# Side-chain edits in a minibinder against a YwqK family antitoxin

The binder covers a surface built mainly from β-strands and neighbouring loops, where aromatic and aliphatic side chains lie among charged ones. This surface belongs to a toxin-antitoxin system YwqK family antitoxin from Pseudomonadota. All structures and binding effects described here are computed predictions, not measurements.

Target sequence: MNKYLKLSLILFLIYSCSTNEVKEPVDCVNMVYKEGMAYFEDQVFSGSCIVYTGDKKMNQLLSFKRGAPSGVHEGYYYPGEELEFRGNRKRGEIHGDYQRYHLNGEVHMSGKLKKGFRVGLWSIYDNKGKLLEERKYFNGKIIDSTTYINE

Starting binder, 90 residues: MYENEEIQLFLKLLLAFVKNKKPSEKEIKKLPKEIRKEYKKYVKKIKKISKDPEEIENFIRQLIEIVKNGNKVTFLVVMLRLDFFLIEFF

The two are predicted to dock like this:
């Protein structure tokens, strides 16, 4: 296979995968969950779905790759639908960037997780955007912290 | 697959625990075996939280309302949501 044909096949696969995975979110109620895997219309699901409350307000956005919870997971305050948190999953587990927001939209807490444990630097803010605390985590345990005493 | 009533019972028992109204073993045994295992895991996690239990209580109440008034949900969806909420307290 020459390099141009190989490159073209790689680009085709990337496009096809992206196209097949780029869908409007579905209602999570329309998915079937078996053994921790999501199916939609009898096929293993890749994409996102929305969890609605009974009054049809958006409560969560869930993402799946090949049936496993993977990618962005968002939650929303009820009943106003303000973004409460945005996190990420990898192969079912909480992993990657995480932000939690105050009801007014200011960042409350941000950091990273690995396999469900907090890692690295985490920052905590008040509802006016003022940094209150920085924590350093190793495998879910605080190993250093700084509290900012400016009121 | 679990029905919303069983998921609501799970959340109501968890709420009772957070409110220091420890559910009896008889009440806990009304949960299906697999949900009962998860209940005990979440109880252990909540016991380690030193922060204001009122915020946890309010979240569980909201989740109960969503399950009670929402479209059909699965226990997996409830667990995924609860997991994210609880990491804020560790």
């Amino acid at each position: 296979m020459n390099k141009y044909l190989k490159l073209s096949l790689i680009l085709f696969l990337i496009y096809s995968c992206s196209t097949n995975e780029v869908k409007e979110p579905v209602d999570c109620v329309n998915m079937v969950y078996k053994e921790g895997m999501a199916y939609f219309e009898d096929q293993v699901f890749s994409g996102s779905c929305i969890v609605y409350t009974g009054d049809k307000k958006m409560n969560q956005l869930l993402s799946f790759k090949r049936g496993a919870p993977s990618g962005v997971h968002e939650g929303y305050y009820y009943p106003g639908e303000e973004l409460e948190f945005r996190g990420n999953r990898k192969r079912g587990e909480i992993h990657g960037d995480y932000q939690r927001y105050h009801l007014n939209g200011e960042v409350h807490m941000s950091g990273k997780l690995k396999k469900g444990f907090r890692v690295g630097l985490w920052s905590i803010y008040d509802n006016k955007g003022k940094l209150l605390e920085e924590r350093k985590y190793f495998n879910g345990k605080i190993i250093d912290s700084t509290t900012y005493i400016n009121e | 697959m679990y029905e919303n009533e069983e998921i609501q019972l799970f959340l109501k028992l968890l709420l009772a625990f957070v409110k220091n109204k420890k559910p009896s073993e008889k009440e806990i045994k009304k949960l299906p075996k697999e949900i009962r295992k998860e209940y005990k895991k979440y109880v252990k996690k909540i016991k380690k939280i030193s922060k204001d239990p009122e915020e946890i209580e309010n979240f569980i109440r909201q989740l109960i309302e969503i399950v009670k008034n929402g479209n059909k949900v699965t226990f997996l969806v409830v667990m995924l949501r609860l997991d994210f909420f609880l990491i804020e307290f560790f």

The binder initially docks through its fifth helix and C-terminus. Its L76 and V77 rest on target Y33, V51 and L62, while its L80 meets target P69 and R89. Binder R81 pairs with target E84, and binder F84 and I87 sit against a patch around target I94 and Y98. Each mutant is made from, and compared with, the best design so far, called the incumbent.

## N71M/T74F

N71M/T74F is expected to leave affinity about the same. Both edits add hydrophobic contact from a binder loop. Methionine lies against target V51 and T53, whereas asparagine only grazes target Y52, and phenylalanine reaches target Y33, where threonine has no steady partner. The added packing brings no clear benefit, and the starting design remains the incumbent.

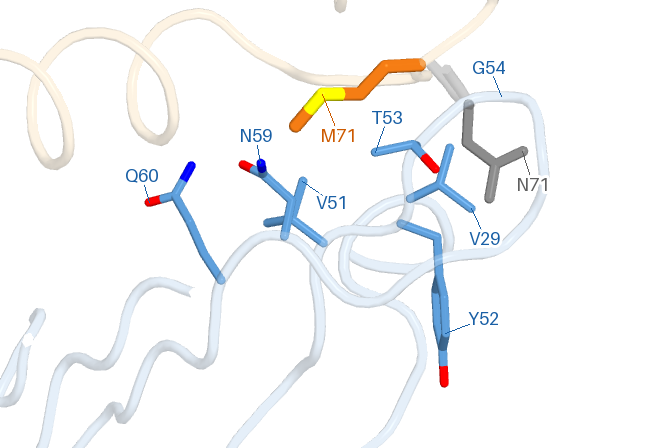
N71M near target V51, Y52 and T53, with the old side chain in gray, the new one in orange and target residues in blue. Dashes in these pictures mark polar contacts in a single prediction; the text counts only contacts that most of the models share.

## R81E

R81E is expected to reduce affinity. The binder's arginine lies along target Q60 and F85 and forms a salt bridge with target E84. With glutamate, the binder cannot be placed reliably. The edit removes an attraction and probably sets one carboxylate against another, so arginine stays.

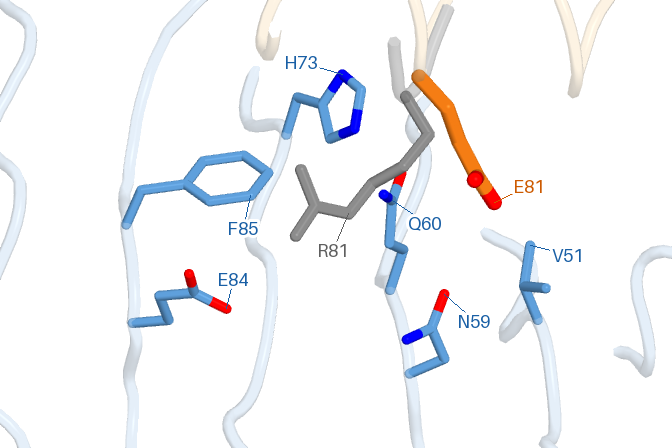
R81E with target Q60, E84 and F85.

## L80S/R81S

Affinity is also expected to fall with L80S/R81S, and again no reliable docking emerges. Serine is probably too short to reproduce either leucine's packing on target P69 and R89 or arginine's reach to target E84. Their separate costs are unknown, and neither edit is kept.

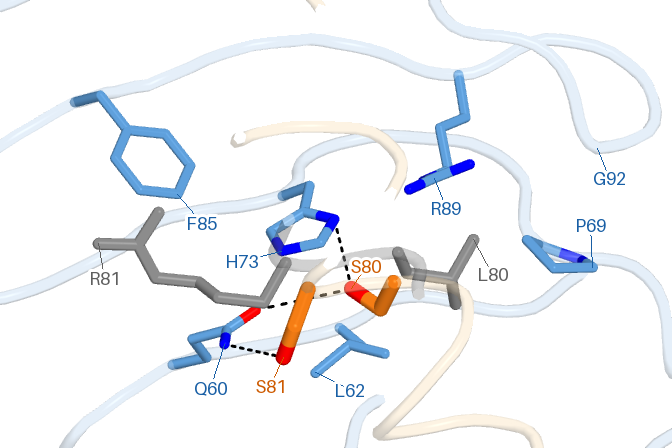
L80S/R81S among target Q60, P69, F85 and R89.

## F84M

F84M is expected to enhance affinity. In helix 5, methionine keeps the phenylalanine's contacts with target H73, F85, I94 and Y98 but gives up target G87 and R89. Binder E88 also loses its hydrogen bond to target Y98 and its packing on target R100. These losses do not explain the gain, although a flexible chain may fit this largely aromatic patch with less strain than a rigid ring. The mutant becomes the incumbent.

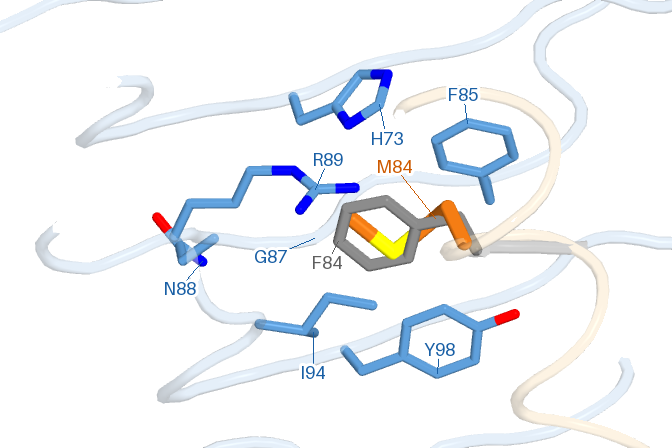
F84M beside target H73, F85, I94 and Y98.

## Q62T/T74N/F90Q

The triple mutant Q62T/T74N/F90Q is expected to enhance affinity further. At the binder's C-terminus, phenylalanine offers only a backbone hydrogen bond to target R118. Glutamine bonds to the backbone of target G116 and R118, packs against target F117 and R118, and makes a backbone hydrogen bond to target Y137. An amide suits exposed backbone because it can both donate and accept hydrogen bonds.

In helix 4, binder T62 settles on target Y78, which glutamine only brushes, while binder N74 lightly touches target M31 and Y33. Binder E88 recovers its lost contacts, and binder I87 leaves target I94. No single edit can be credited, and all three are carried forward.

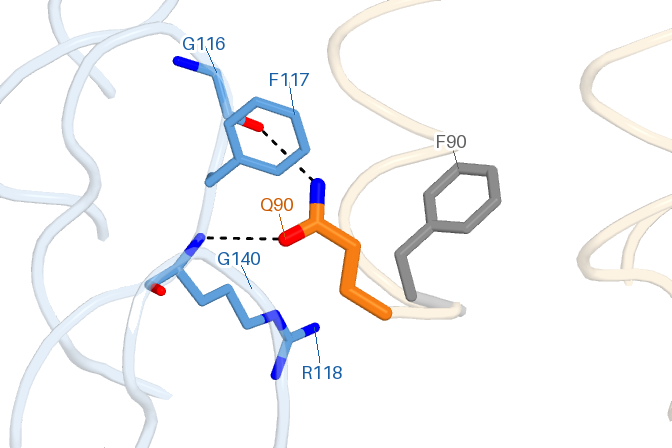
F90Q next to target G116, F117 and R118.

## M1R/E65A/R81Q

M1R/E65A/R81Q is expected to reduce affinity. Binder positions 1 and 65 have little or no target contact before or after editing. At position 81, glutamine loses the salt bridge to target E84 and only skims target N59 and Q60.

The binder shifts, bringing its K41 and K45 to target E93 but separating its T62 and I66 from target Y78 and its L80 from target P69. Loss of the arginine is the likeliest cause, though it is not isolated here. The incumbent stands.

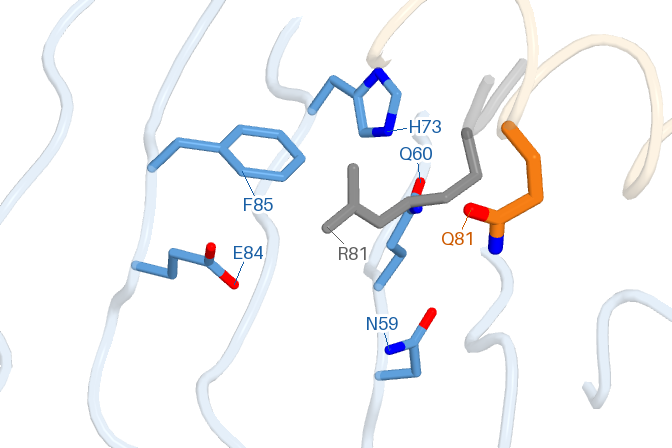
R81Q with target N59, Q60 and E84.

## R81I

On its own, R81I is expected to reduce affinity. Isoleucine cannot pair with target E84, loses target F85 and hardly reaches target Q60. The binder again moves, gaining contacts with target C28, Y33 and F117 while helix 4 loses its packing on target Y78. Acidic, neutral polar and hydrophobic replacements all fare poorly, which suggests that this site needs arginine's length and positive charge. The edit is dropped.

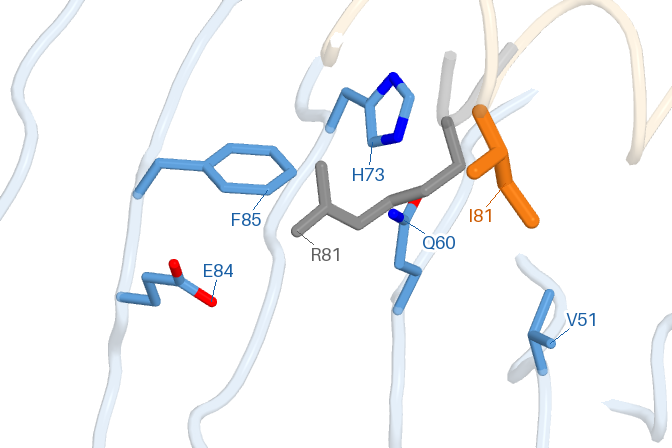
R81I near target Q60, E84 and F85.

## G70P/Q90E

G70P/Q90E is expected to reduce affinity and is not kept. Proline removes the binder glycine's faint contact with target T53 and G54. At position 90, glutamate retains only the backbone hydrogen bond to target Y137, losing glutamine's interactions with target G116, F117 and R118. A carboxylate cannot donate hydrogen bonds to backbone carbonyls, which may explain the loss, although proline could also strain its loop.

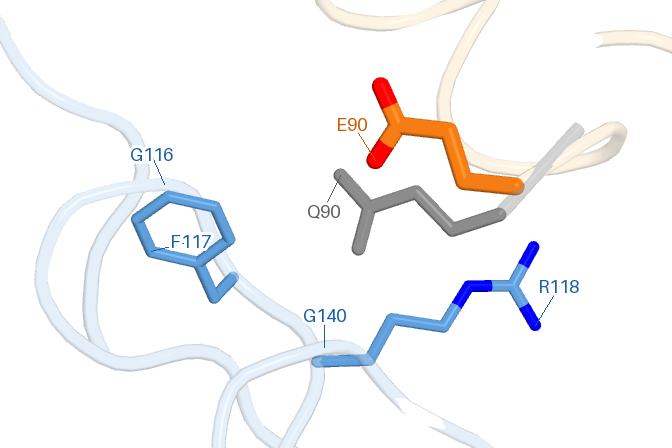
Q90E beside target G116, F117 and R118.

## E65D

No appreciable change in affinity is expected from E65D. The shorter aspartate in helix 4 packs on target Y78 and hydrogen-bonds to it, whereas glutamate scarcely touches it. The new bond may do little more than replace one to water. The incumbent keeps E65.

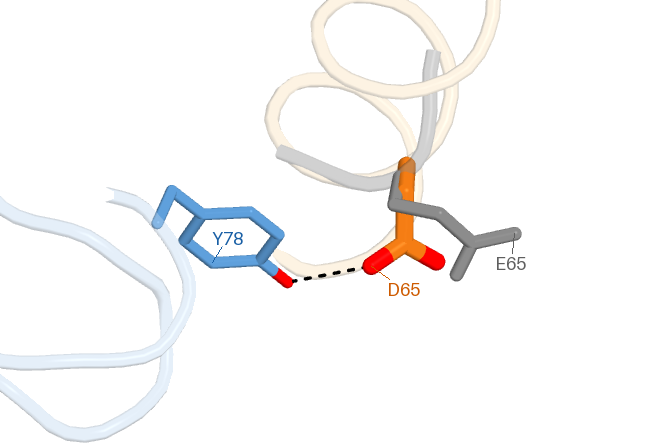
E65D and target Y78.

## L76I/M84F/Q90E

L76I/M84F/Q90E is expected to reduce affinity. Binder I76 rests on target Y33 as leucine does. The restored phenylalanine regains target G87 and R89, while binder E90 only grazes target G116 and R118, without glutamine's hydrogen bonds. The result agrees with the earlier preference for methionine and with the other Q90E mutant, but the shares cannot be separated. None of the edits is retained.

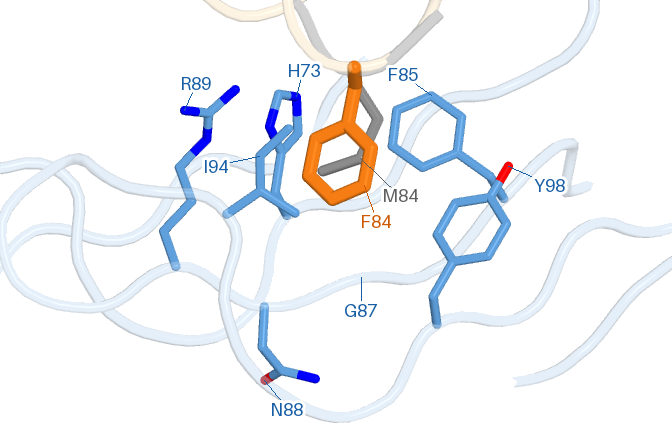
M84F among target H73, F85, G87, R89, I94 and Y98.

## E55D

E55D is expected to leave affinity essentially unchanged. The glutamate in helix 4 forms a salt bridge with target R100, whereas the shorter aspartate has no steady target contact. This ion pair therefore appears to contribute little, unlike the one made by binder R81. The incumbent is unchanged.

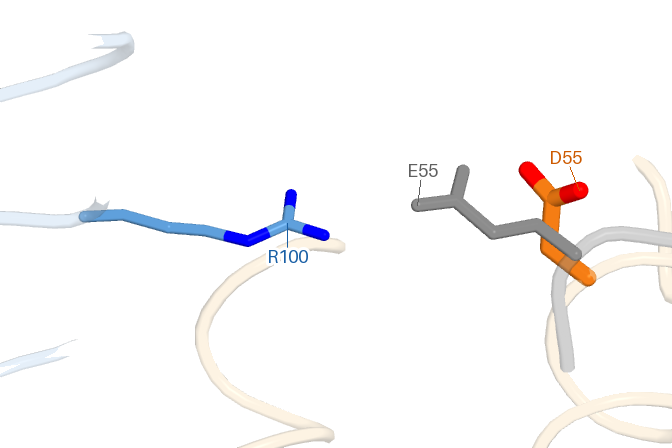
E55D and target R100.

## E65T/I87L

The pair E65T/I87L is expected to reduce affinity. Threonine, like glutamate, only brushes target Y78. Leucine keeps isoleucine's packing on target Y98 and L113 and its backbone hydrogen bond to target R118.

The losses appear elsewhere: binder I66 leaves target Y78, binder E88 stops bonding to target Y98, and binder Q90 leaves target F117. The altered side-chain shapes may disturb how the helices sit, but the edited residues' own contacts offer no explanation. Both edits are discarded.

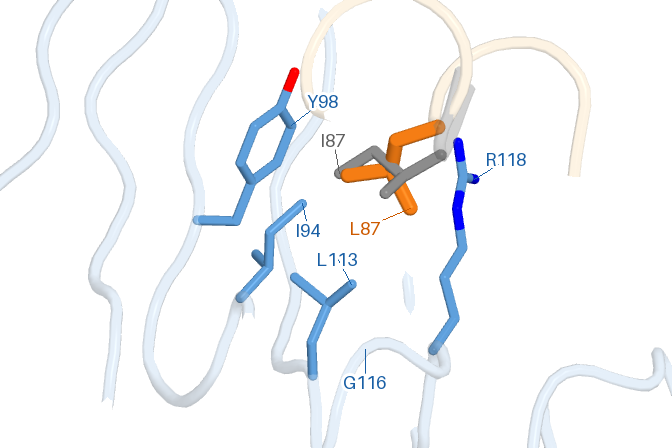
I87L against target Y98, L113 and R118.

## F59Y/V77P

F59Y/V77P is expected to enhance affinity. Binder F59 has no steady target contact, but tyrosine packs against target E84 and hydrogen-bonds to it, as its added hydroxyl allows. Proline keeps valine's contacts with target V51 and L62, adds target Y33, and makes a backbone hydrogen bond to target Q60. Near the start of helix 5, its ring is probably easy to accommodate.

Binder R81 leaves target F85 but gains hydrogen bonds to the backbone of target N59 and Y76. Binder M84 gains a backbone hydrogen bond to target R100, while binder E88 loses its bond to target Y98 and its packing on target R100. Either edit or both may be responsible, and this mutant becomes the incumbent.

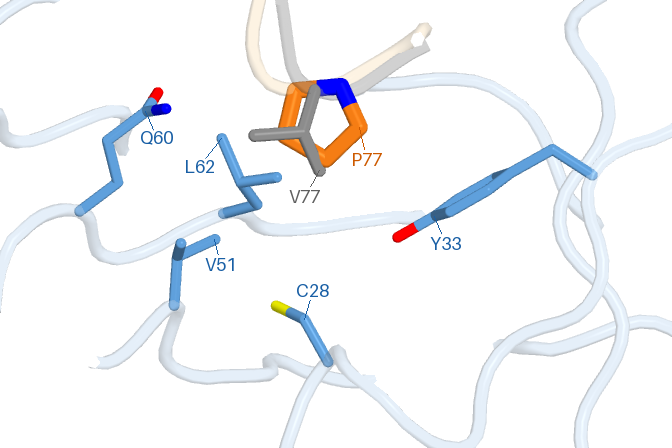
V77P with target Y33, V51, Q60 and L62.

## N69D

With N69D, affinity is expected to hold roughly steady. Aspartate preserves the binder asparagine's hydrogen bond to target Y78, packs on that ring and bonds to the backbone of target G54. It also brings a negative charge close to target D55, which may offset these gains. Asparagine is retained.

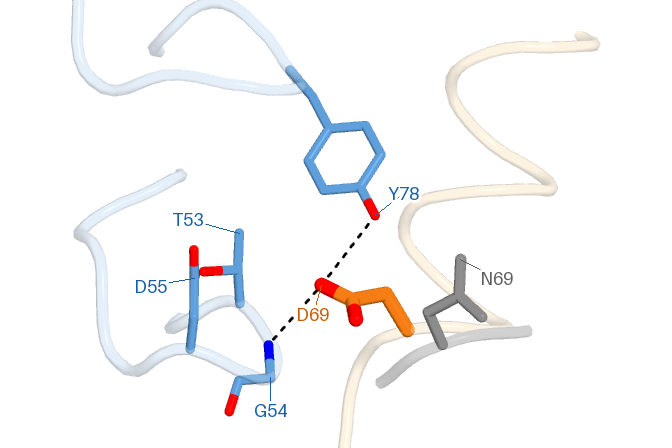
N69D near target G54, D55 and Y78.

## N69F/G70H/K72E

N69F/G70H/K72E is expected to make little difference to affinity. Phenylalanine loses the hydrogen bond to target Y78. Histidine, replacing a glycine that only grazes target G54, packs on target T53, G54 and Y78 and hydrogen-bonds to Y78 and the G54 backbone. Binder position 72 rests on target V29 with either charge. Histidine may simply take over asparagine's role, and the incumbent stays.

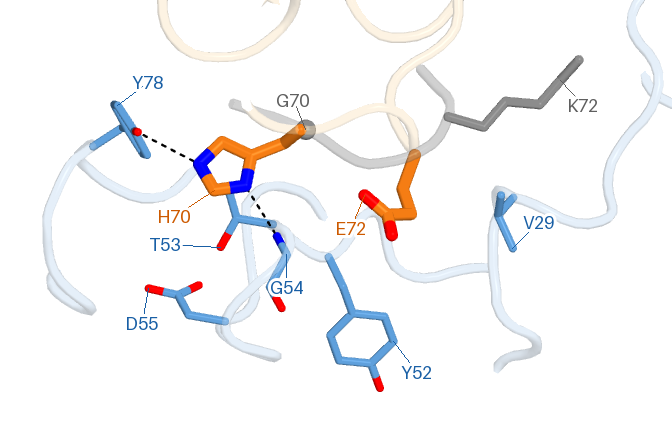
G70H/K72E with target V29, T53, G54 and Y78.

## I66Q/N74M/L80I

I66Q/N74M/L80I is expected to reduce affinity sharply. Glutamine still lies on target Y78, though it is more polar than isoleucine, and methionine moves binder position 74 from target Y33 to target C28 and V29. At position 80, isoleucine keeps target L62 but loses leucine's packing on target P69 and R89 and its backbone hydrogen bond to R89.

Binder T62 and P77 also lose packing, and a new salt bridge between binder D83 and target R89 does not compensate. A poor fit of β-branched isoleucine at position 80 is a plausible cause, but the other edits may contribute. None is kept.

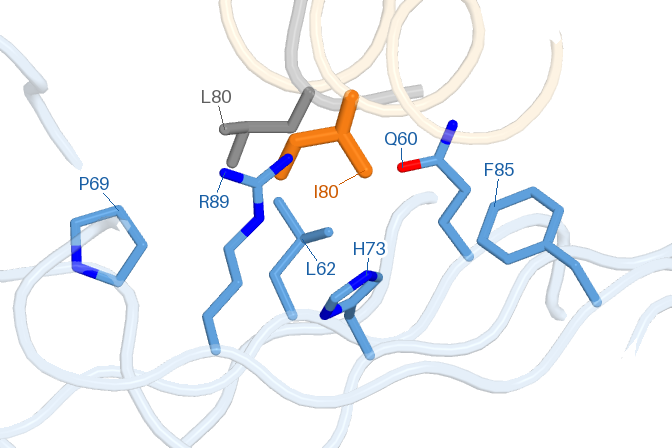
L80I among target L62, P69 and R89.

## The resulting design

The best design carries F59Y/Q62T/T74N/V77P/F84M/F90Q. Its interface is predicted with confidence, and its expected affinity is far greater than that of the starting binder.

Final sequence: MYENEEIQLFLKLLLAFVKNKKPSEKEIKKLPKEIRKEYKKYVKKIKKISKDPEEIENYIRTLIEIVKNGNKVNFLPVMLRLDMFLIEFQ

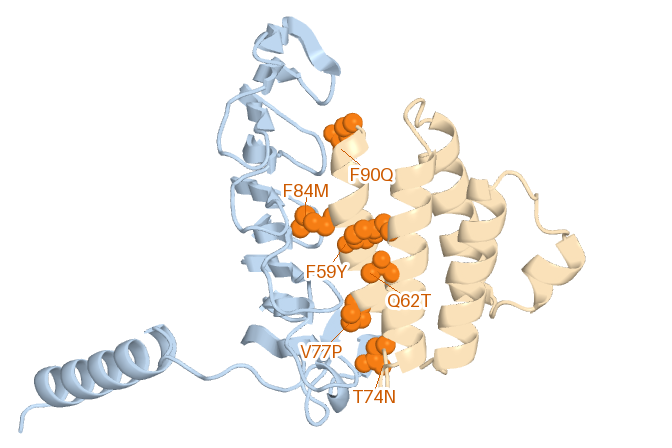
The final complex, with the target in pale blue, the binder in pale orange and side chains that differ from the start as orange spheres.

## What this target wants from a binder

The predictions favor an interface carried by helix 5 and the binder's C-terminus. The clearest preferences are arginine at binder position 81, paired with target E84, and methionine over phenylalanine at position 84, against target H73, F85, I94 and Y98.

Evidence from combined edits favors leucine at binder position 80, against target L62, P69 and R89, and isoleucine at 87, against target Y98 and L113. It also favors a neutral amide at 90 to bond with the backbone of target G116 and R118. Binder Y59 and P77 are favored together, supplying a hydroxyl for target E84 and compact hydrophobic packing on target Y33, V51 and L62. Binder T62 and I66 add support on target Y78.

The predictions argue against replacing binder R81 and, less directly, against serine or isoleucine at 80, leucine at 87 and glutamate at 90. Extra contacts from binder positions 65 and 69 to 74 do not by themselves bring a predicted gain, so a larger contact surface is no substitute for well-matched shape and charge along helix 5.